# A nanobody against a Chromobacterium DUF3768 protein

The surface this nanobody covers on its target, a DUF3768 domain-containing protein from Chromobacterium, has two main parts. One is a loop that presents a phenylalanine and two prolines. The other is a neighboring, mostly helical patch that mixes a second phenylalanine with an asparagine, an aspartate and an arginine.

Target sequence: MNQLRTAELNDQLRAGLPFSTPGLGQVCCTPGFNALADPDRFFTAVRDFSVFQIGNDPYLEHDFGQVEIDGDTVFWKIDYYALDGEQGSAAPWDATQTRRVLTLMLAEEY

Starting nanobody: DVQLVESGGGLVHPGGSLRLSCAASGRDLSVINMGWFRQAPGKDREFVAAIFKNGGGTYYADSVQGRFTISRDNDKNSVYLQMNSLKPEDTAVYYCAALARERTGNEPVYKSYWGRGTQVTVSS

This is the structural model for those sequences.
């Protein structure tokens, strides 16, 4: 139940890329990602990412992945913070208790 | 600063159509990613559609694919959402969103701007 709900919220945040979704989470892009020639293609690819397997998604939360376009590799990850922004969330499945952050970065920045 | 003002909402019967407009000021939309979100009563705001700058294309939430079309008119600095085959579950406040790349010092950052919303009600 909680893992399924956490994945639903993470998928909702990705579905809104490149926009942060108020009340759900924030999207952050690293300096390396921002320097790419065409970041918009990566926003689309991360939104459409669906290759979750036990090897890369052992808790079925849909919170990490990578995409490669024209030799550039981008990692994306979702982190769950408590509302104070300093500690991890005790309830990632509950958006009212969680500051969810989706970060897009170059592989060398990971 | 970017200011966004939505218009065109209203009451429509199921199967009907509406066209939403989003007028922007403060920045040239030709270089800004634009989108539409919606929020139904008691629910979280959800993505509806986006149109990327520089001819980067459009994309849609699965629930509206094939029924809604996002477009832009750079001369009028406006974005539109054509909504066809409307269903009661499309009832929501619709928000225009802009994502602009800005420089703070020497580092580029993305900054989001939101309109105040326009109500769409689909009812018999």
């Amino acid at each position: 139940m909680n893992q399924l709900r956490t994945a639903e919220l993470n998928d909702q945040l990705r579905a809104g890329l490149p926009f942060s979704t108020p009340g759900l989470g924030q999207v952050c892009c690293t300096p390396g990602f921002n320097a790419l020639a065409d970041p918009d293609r990566f926003f689309t690819a991360v939104r459409d990412f669906s290759v979750f397997q036990i090897g890369n998604d052992p808790y079925l939360e849909h919170d990490f992945g990578q995409v490669e376009i024209d030799g550039d590799t981008v990692f994306w990850k979702i982190d769950y913070y408590a509302l104070d922004g300093e500690q991890g969330s005790a309830a990632p499945w509950d958006a009212t208790q969680t500051r969810r952050v989706l970060t897009l970065m170059l592989a060398e920045e990971y | 600063d970017v200011q966004l003002v939505e218009s065109g909402g209203g009451l429509v019967h199921p199967g009907g159509s509406l066209r939403l407009s989003c007028a922007a000021s403060g920045r040239d939309l030709s270089v800004i990613n634009m989108g539409w979100f919606r929020q139904a009563p008691g629910k979280d705001r959800e993505f509806v559609a986006a149109i990327f700058k520089n001819g980067g294309g459009t994309y849609y939430a699965d629930s509206v694919q094939g029924r809604f079309t996002i477009s832009r008119d750079n001369d009028k600095n406006s974005v539109y959402l054509q909504m066809n085959s409307l269903k009661p579950e499309d009832t929501a406040v619709y928000y225009c969103a802009a994502l602009a790349r800005e420089r703070t010092g020497n580092e580029p950052v993305y900054k989001s701007y939101w309109g105040r919303g326009t109500q769409v009600t689909v009812s018999s």

Residues are numbered sequentially along each chain, without an antibody numbering scheme. At the start, the binder's framework residues F37, R45 and W114 and its CDR3 residues A97 and L99 meet the target loop from P18 to P22. Binder N33, F52 and K53 gather around target D40, while binder Y59 reaches target R47 and more of CDR3 surrounds target N34.

All structures and binding effects here are computed estimates, untested by experiment. Each candidate is made from the running best, initially the starting nanobody, and compared with it.

## CDR1 and CDR2 along the helical patch

Candidate 1 carries N33→F and Y59→F and is predicted to bind the target far more loosely. Beforehand, binder N33 hydrogen-bonds to target D40, and binder Y59 bonds to the backbone of target L17 while resting against R47. Phenylalanine can make neither bond, which may explain the loss, but the variant has no reliable modeled placement and the two effects cannot be separated. Neither substitution is kept.

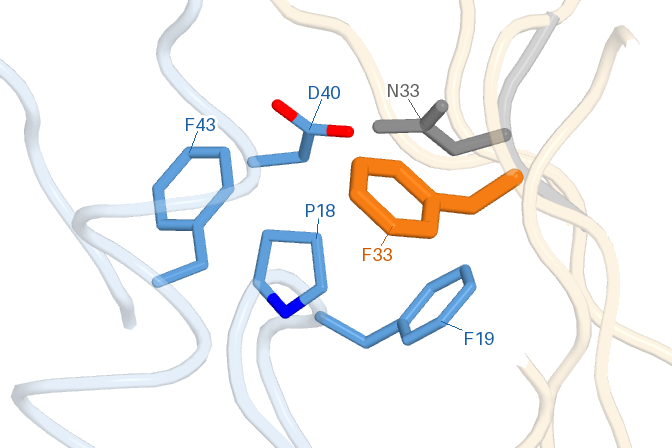
N33→F near target P18, F19, D40 and F43, with the old side chain in gray, the new one in orange and target residues in blue. Each close-up shows one of several predicted models, with close polar atoms joined by dashes; some don't hold up in repeat predictions, and the text doesn't count them.

Given F52→M and S112→Q in candidate 2, predicted binding rises sharply. Binder M52 keeps the old ring's contacts with target P18 and D40 but gives up F43. Binder S112 has no steady partner, whereas the longer Q112 lies against target F19 and S20 and hydrogen-bonds to the S20 backbone. Elsewhere, binder Y59 gains a hydrogen bond to target R47, and binder R101 meets target P39. The new grip on the loop is a plausible cause, though methionine may contribute too. This candidate becomes the running best.

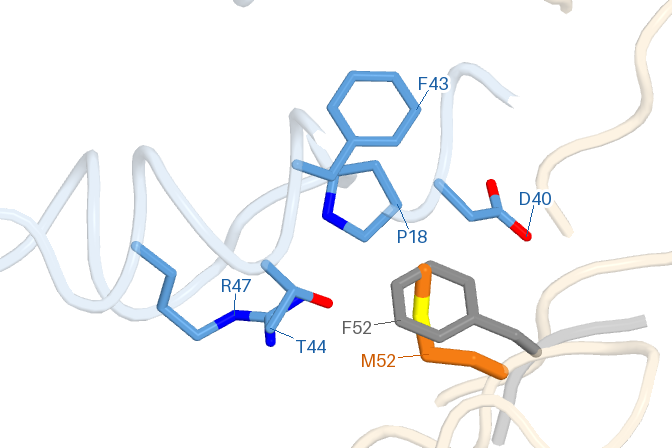
F52→M beside target P18, D40 and F43.

Under G35→H and Y59→I, candidate 3, modeled binding is severely impaired. In the running best, binder G35 just grazes target F19, and binder Y59 hydrogen-bonds to target T44 and R47. Histidine may crowd F19, and isoleucine has no hydroxyl to offer, but the variant's position is too uncertain to check either idea. Both substitutions are dropped.

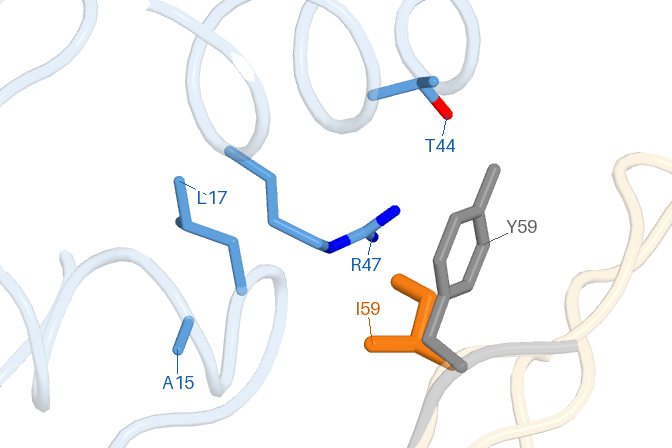
Y59→I laid onto the earlier design's pose, near target A15, L17, T44 and R47.

Candidate 4, Y59→D alone, is expected to leave binding about as it is. Aspartate stays against target R47 and trades the tyrosine's hydrogen bonds for a salt bridge to that arginine. Binder M52 and L99 also pick up target F43, and binder Y110 bonds to target D40. The exchange seems roughly even, so position 59 apparently does not require a ring. The running best keeps Y59.

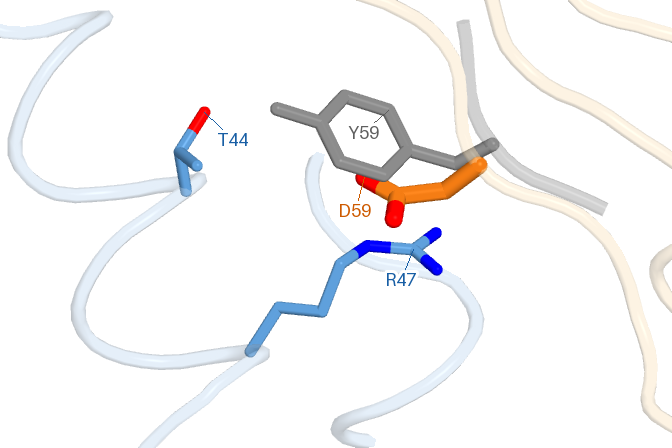
Y59→D with target T44 and R47.

## Around target F19 and its neighbors

In candidate 5, the L99→G variant, the binder's predicted hold is much weaker. Leucine covers target P18 and F19, while glycine only brushes F19. Binder Y110 gains target P18 but loses N34, and binder M52 gains target F43. These shifts seem unable to replace the nonpolar surface that leucine buries, and glycine may also loosen CDR3. L99 stays.

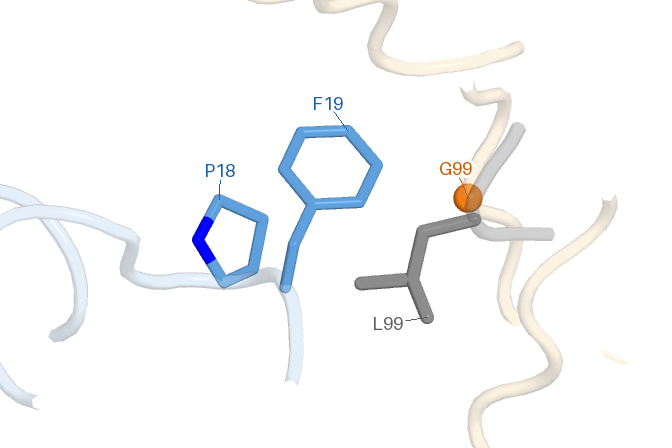
L99→G beside target P18 and F19.

With G35→N, P108→I and Y110→H, candidate 6 is computed to bind far more loosely. Before the change, binder G35 sits at the edge of target F19, binder P108 holds target N34 through a backbone hydrogen bond, and binder Y110 lies against target C29, N34 and F43. No trustworthy arrangement emerges for the variant. Crowding at 35 and a smaller, more polar ring at 110 are both possible causes, and none of the three substitutions is retained.

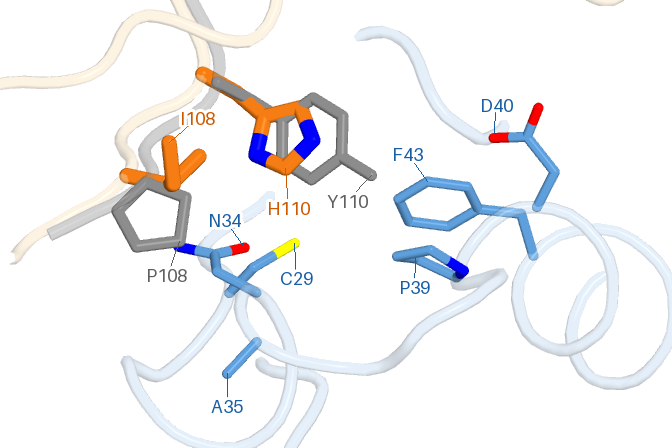
Y110→H and P108→I laid onto the earlier design's pose, near target C29, N34 and F43.

Given K53→R in candidate 7, predicted binding stays about level. The binder's lysine forms a salt bridge with target D40. Arginine keeps that bridge, leans against D40 and adds another to target D38. The extra pairing brings no clear benefit, perhaps because water competes well for surface charges. The running best is unchanged.

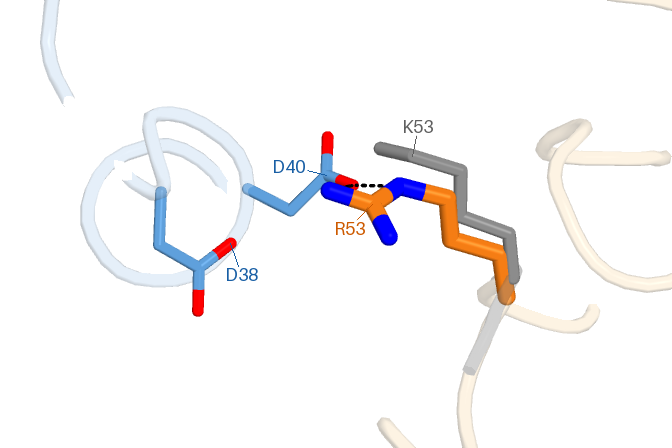
K53→R with target D38 and D40.

Modeled binding under Y59→Q and Q112→W, candidate 8, is greatly impaired. The substitutions replace the tyrosine that bonds to target T44 and R47 and the glutamine that bonds to the target S20 backbone. Since position 59 tolerates aspartate, a bulky tryptophan against the loop is a reasonable suspect, but neither change is isolated and the new contacts cannot be read with confidence. Both are discarded.

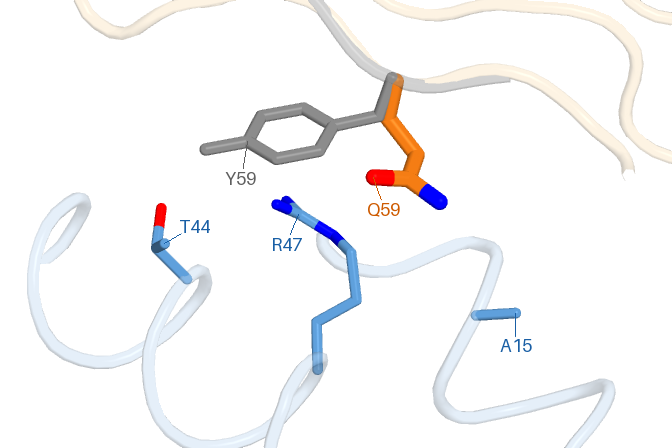
Y59→Q laid onto the earlier design's pose, near target A15, T44 and R47.

Candidate 9, A98→L, leaves predicted binding essentially as it is. Alanine and leucine alike only skim target F19, which suggests that the added bulk points away from it. Binder D44 gains target G23 and binder Y59 settles against target T44, while binder R101 loses target L36 and P39. A98 remains.

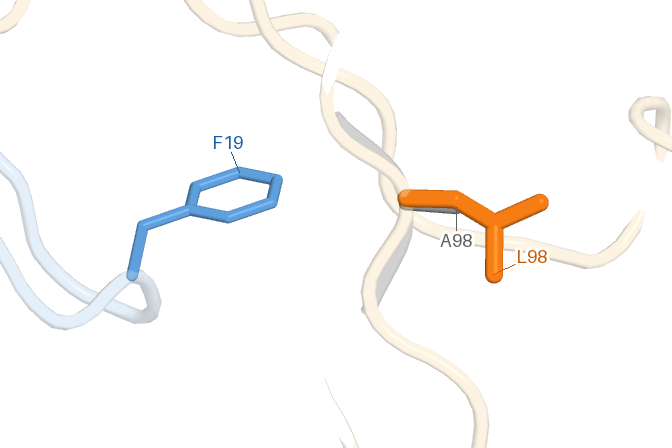
A98→L near target F19.

In candidate 10, the G35→S variant, the computed hold on the target is weaker. Serine presses against target F19, which glycine hardly reaches, and binder N33 also comes into contact with that ring. More contact need not mean a better fit: the ring may need the space glycine leaves, or burying a hydroxyl beside it may be costly. G35 is retained.

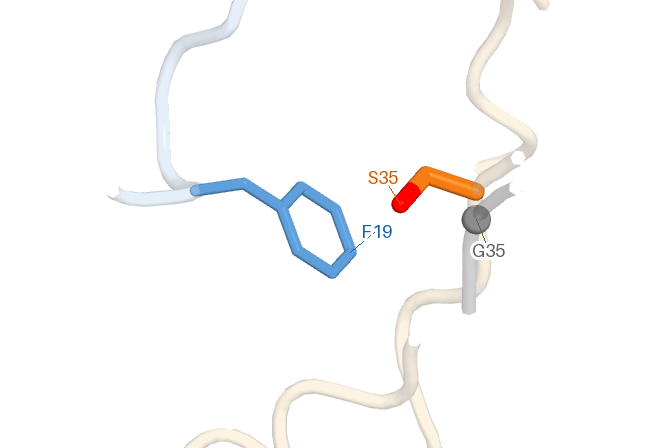
G35→S beside target F19.

Candidate 11, with N33→H, is predicted to bind more tightly. Histidine preserves the asparagine's hydrogen bond to target D40 and also lies against target F19. A polar ring plausibly suits this spot between a carboxylate and an aromatic group, whereas the phenylalanine of candidate 1 could serve only the latter. Nearby, binder M52 exchanges target P18 for F43, and binder Y59 gains target G16 but loses its bond to R47. H33 joins the running best.

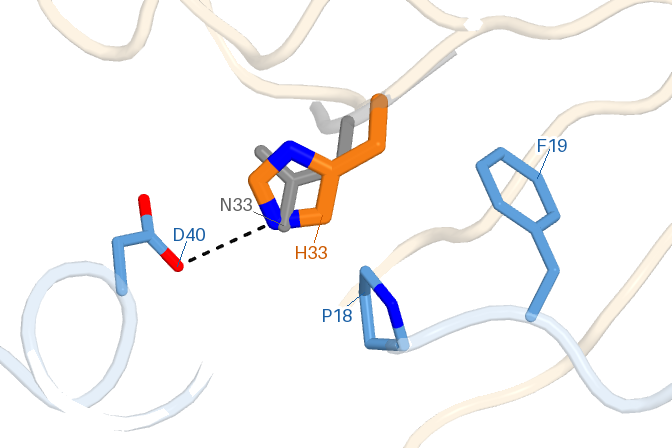
N33→H among target P18, F19 and D40.

Given L29→F and L99→T in candidate 12, expected binding drops. Binder position 29 has no steady contact in either form, and T99 touches target P18 and F19 as leucine does. Binder Y59 lets go of target G16 and L17 but regains its bond to R47, and binder M52 recovers target P18. The contacts give no clear explanation. The smaller, more polar threonine may cover the loop less well, or F29 may disturb CDR1. Neither is kept.

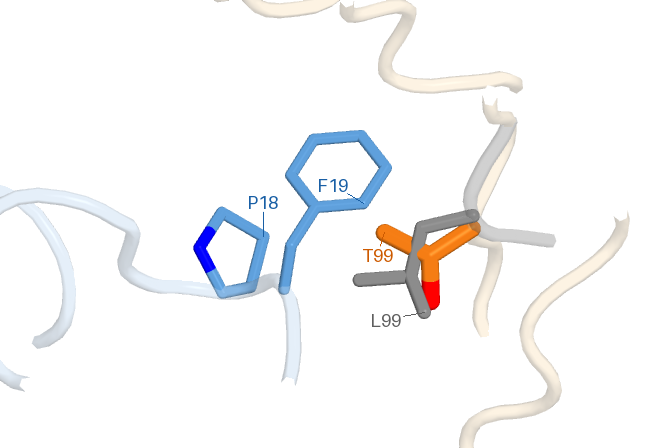
L99→T beside target P18 and F19.

## CDR3 at target N34, and the face toward the loop

Under K53→R, R101→L and Y110→W, candidate 13, predicted binding is improved. Binder R53 keeps the salt bridge to target D40 and adds close contact with it. Binder L101 gives up the arginine's bond to the target N34 backbone, but W110 now hydrogen-bonds to N34 while maintaining the tyrosine's contacts with target C29 and F43. Binder Y59 also comes to rest on target L17. Tryptophan's broad ring and NH donor seem well matched to this mixed surface, and K53→R alone was about neutral earlier, yet the gain can only be assigned to the set. All three enter the running best.

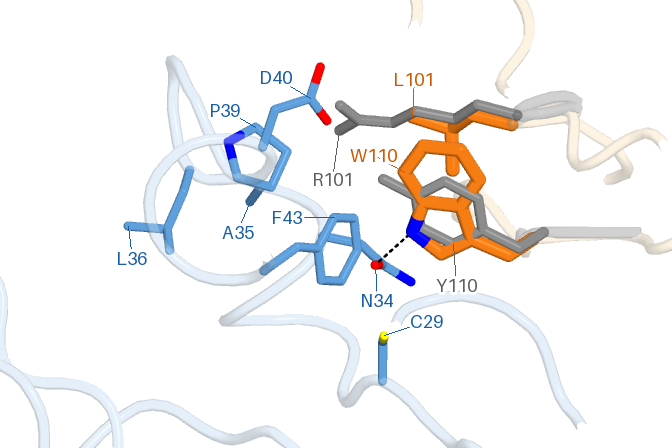
Y110→W and R101→L near target C29, N34, P39 and F43.

Candidate 14 combines G35→N and Y59→D, which greatly weakens modeled binding. In the running best, binder G35 borders target F19 and binder Y59 spans target G16, L17 and R47; the variant cannot be placed reliably. Y59→D alone was tolerated in an earlier background, while even serine at 35 was unfavorable, so suspicion falls mainly on the asparagine. Neither substitution carries forward.

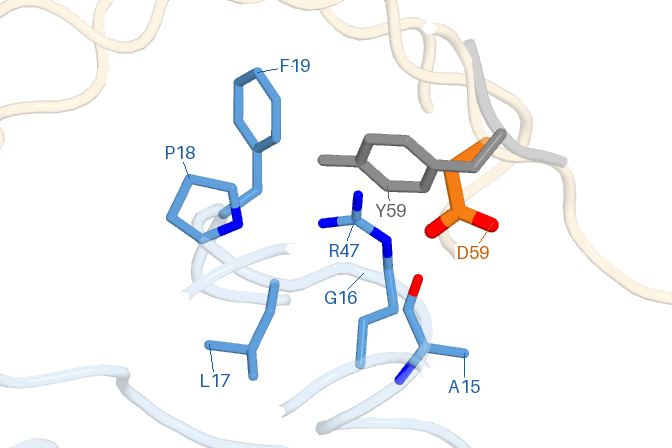
Y59→D laid onto the earlier design's pose, near target G16, L17, F19 and R47.

In candidate 15, the P108→L variant, the predicted hold is about unchanged. Both residues touch target N34 and hydrogen-bond to it through the binder's backbone, a bond that need not depend on the side chain. P108 stays.

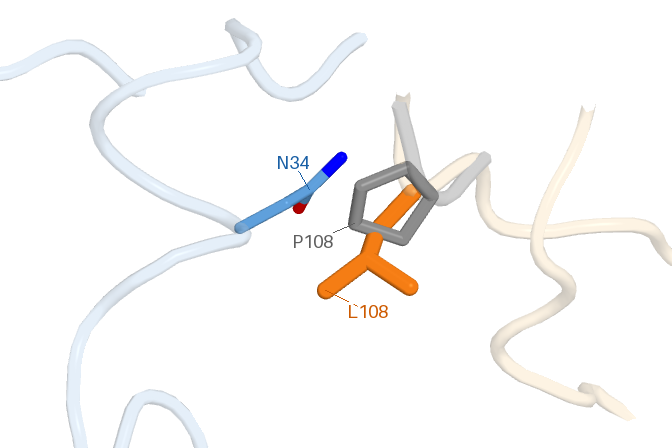
P108→L beside target N34.

With Y59→W, A98→G and L101→F, candidate 16 is expected to bind much like the running best. Binder W59 keeps target R47 and the L17 backbone bond, adds a bond to the A15 backbone, and lies against P18 in place of G16 and L17. Binder F101 meets target N34 more fully, and binder G98 remains marginal to target F19. Binder M52 loses target F43. The changes may offset one another or simply matter little, and none is adopted.

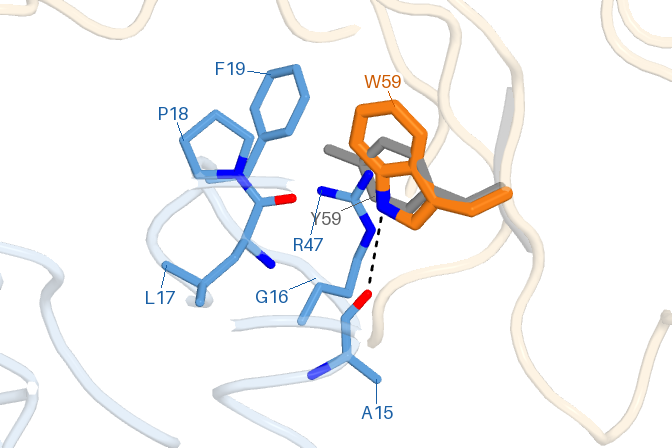
Y59→W near target A15, G16, L17, P18 and R47.

Given L99→G in candidate 17, computed binding drops steeply. As in candidate 5, contact with target P18 disappears and little remains with F19; this time binder M52 also loses target F43. The gains made since then apparently cannot stand in for the leucine, which is kept.

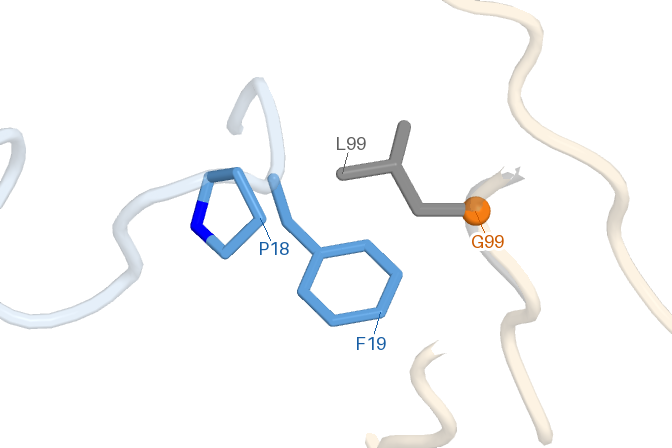
L99→G with target P18 and F19.

Under A50→V and P108→H, candidate 18, predicted binding is roughly preserved. Binder V50 touches target F19 as alanine does, and binder H108 retains the backbone bond to target N34 while losing the proline's close fit. Binder H33 shifts its contact from target F19 to D40, binder Y59 moves from target G16 and L17 toward T44, and binder M52 gains target P18. The interface seems to absorb these adjustments, and the running best stands.

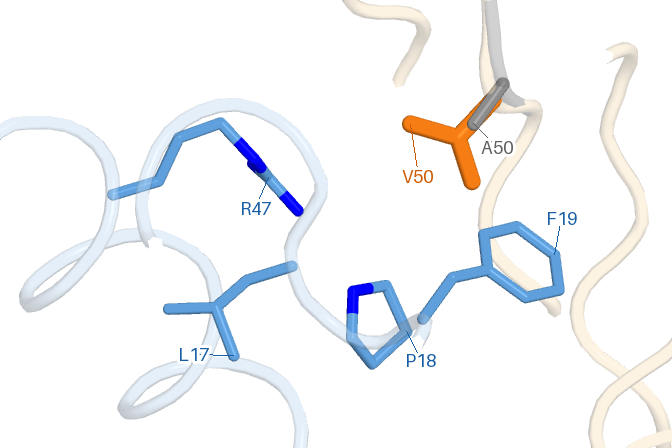
A50→V near target L17, P18, F19 and R47.

## The interface as a whole

The overall best is candidate 13, which differs from the start by N33→H, F52→M, K53→R, R101→L, Y110→W and S112→Q. Its interface is modeled with confidence, and it is predicted to bind far better than the starting nanobody.

Its sequence: DVQLVESGGGLVHPGGSLRLSCAASGRDLSVIHMGWFRQAPGKDREFVAAIMRNGGGTYYADSVQGRFTISRDNDKNSVYLQMNSLKPEDTAVYYCAALALERTGNEPVWKQYWGRGTQVTVSS

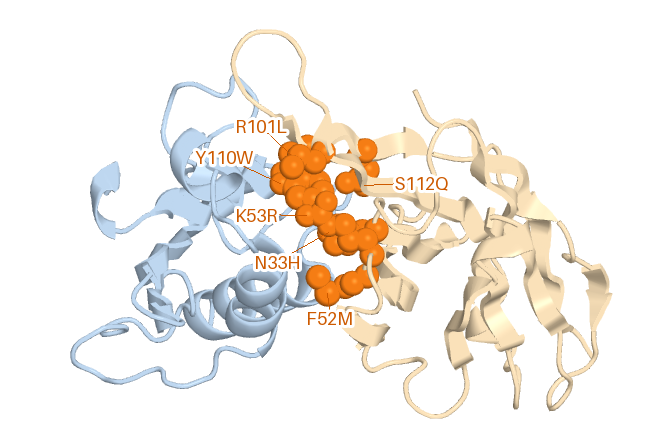
The whole final complex, with the target in pale blue, the binder in pale orange and the side chains that differ from the start as orange spheres.

The predictions favor a mostly nonpolar enclosure for target F19, built from binder H33, F37, A50, A97 and L99, with glycine leaving room at 35. They favor a ring that can hydrogen-bond at binder position 33 and a positive charge at 53, both facing target D40. Substitutions that helped as parts of groups suggest a flexible nonpolar residue at 52, a large aromatic donor at 110 against target C29, N34 and F43, and a glutamine at 112 to reach the target S20 backbone.

Binder positions 98 and 108 look more permissive, and 59 can engage target R47 with either a ring or a negative charge, though several combinations that alter it fare badly. What the predictions most consistently advise against is adding a side chain at binder position 35 or stripping away the leucine at 99.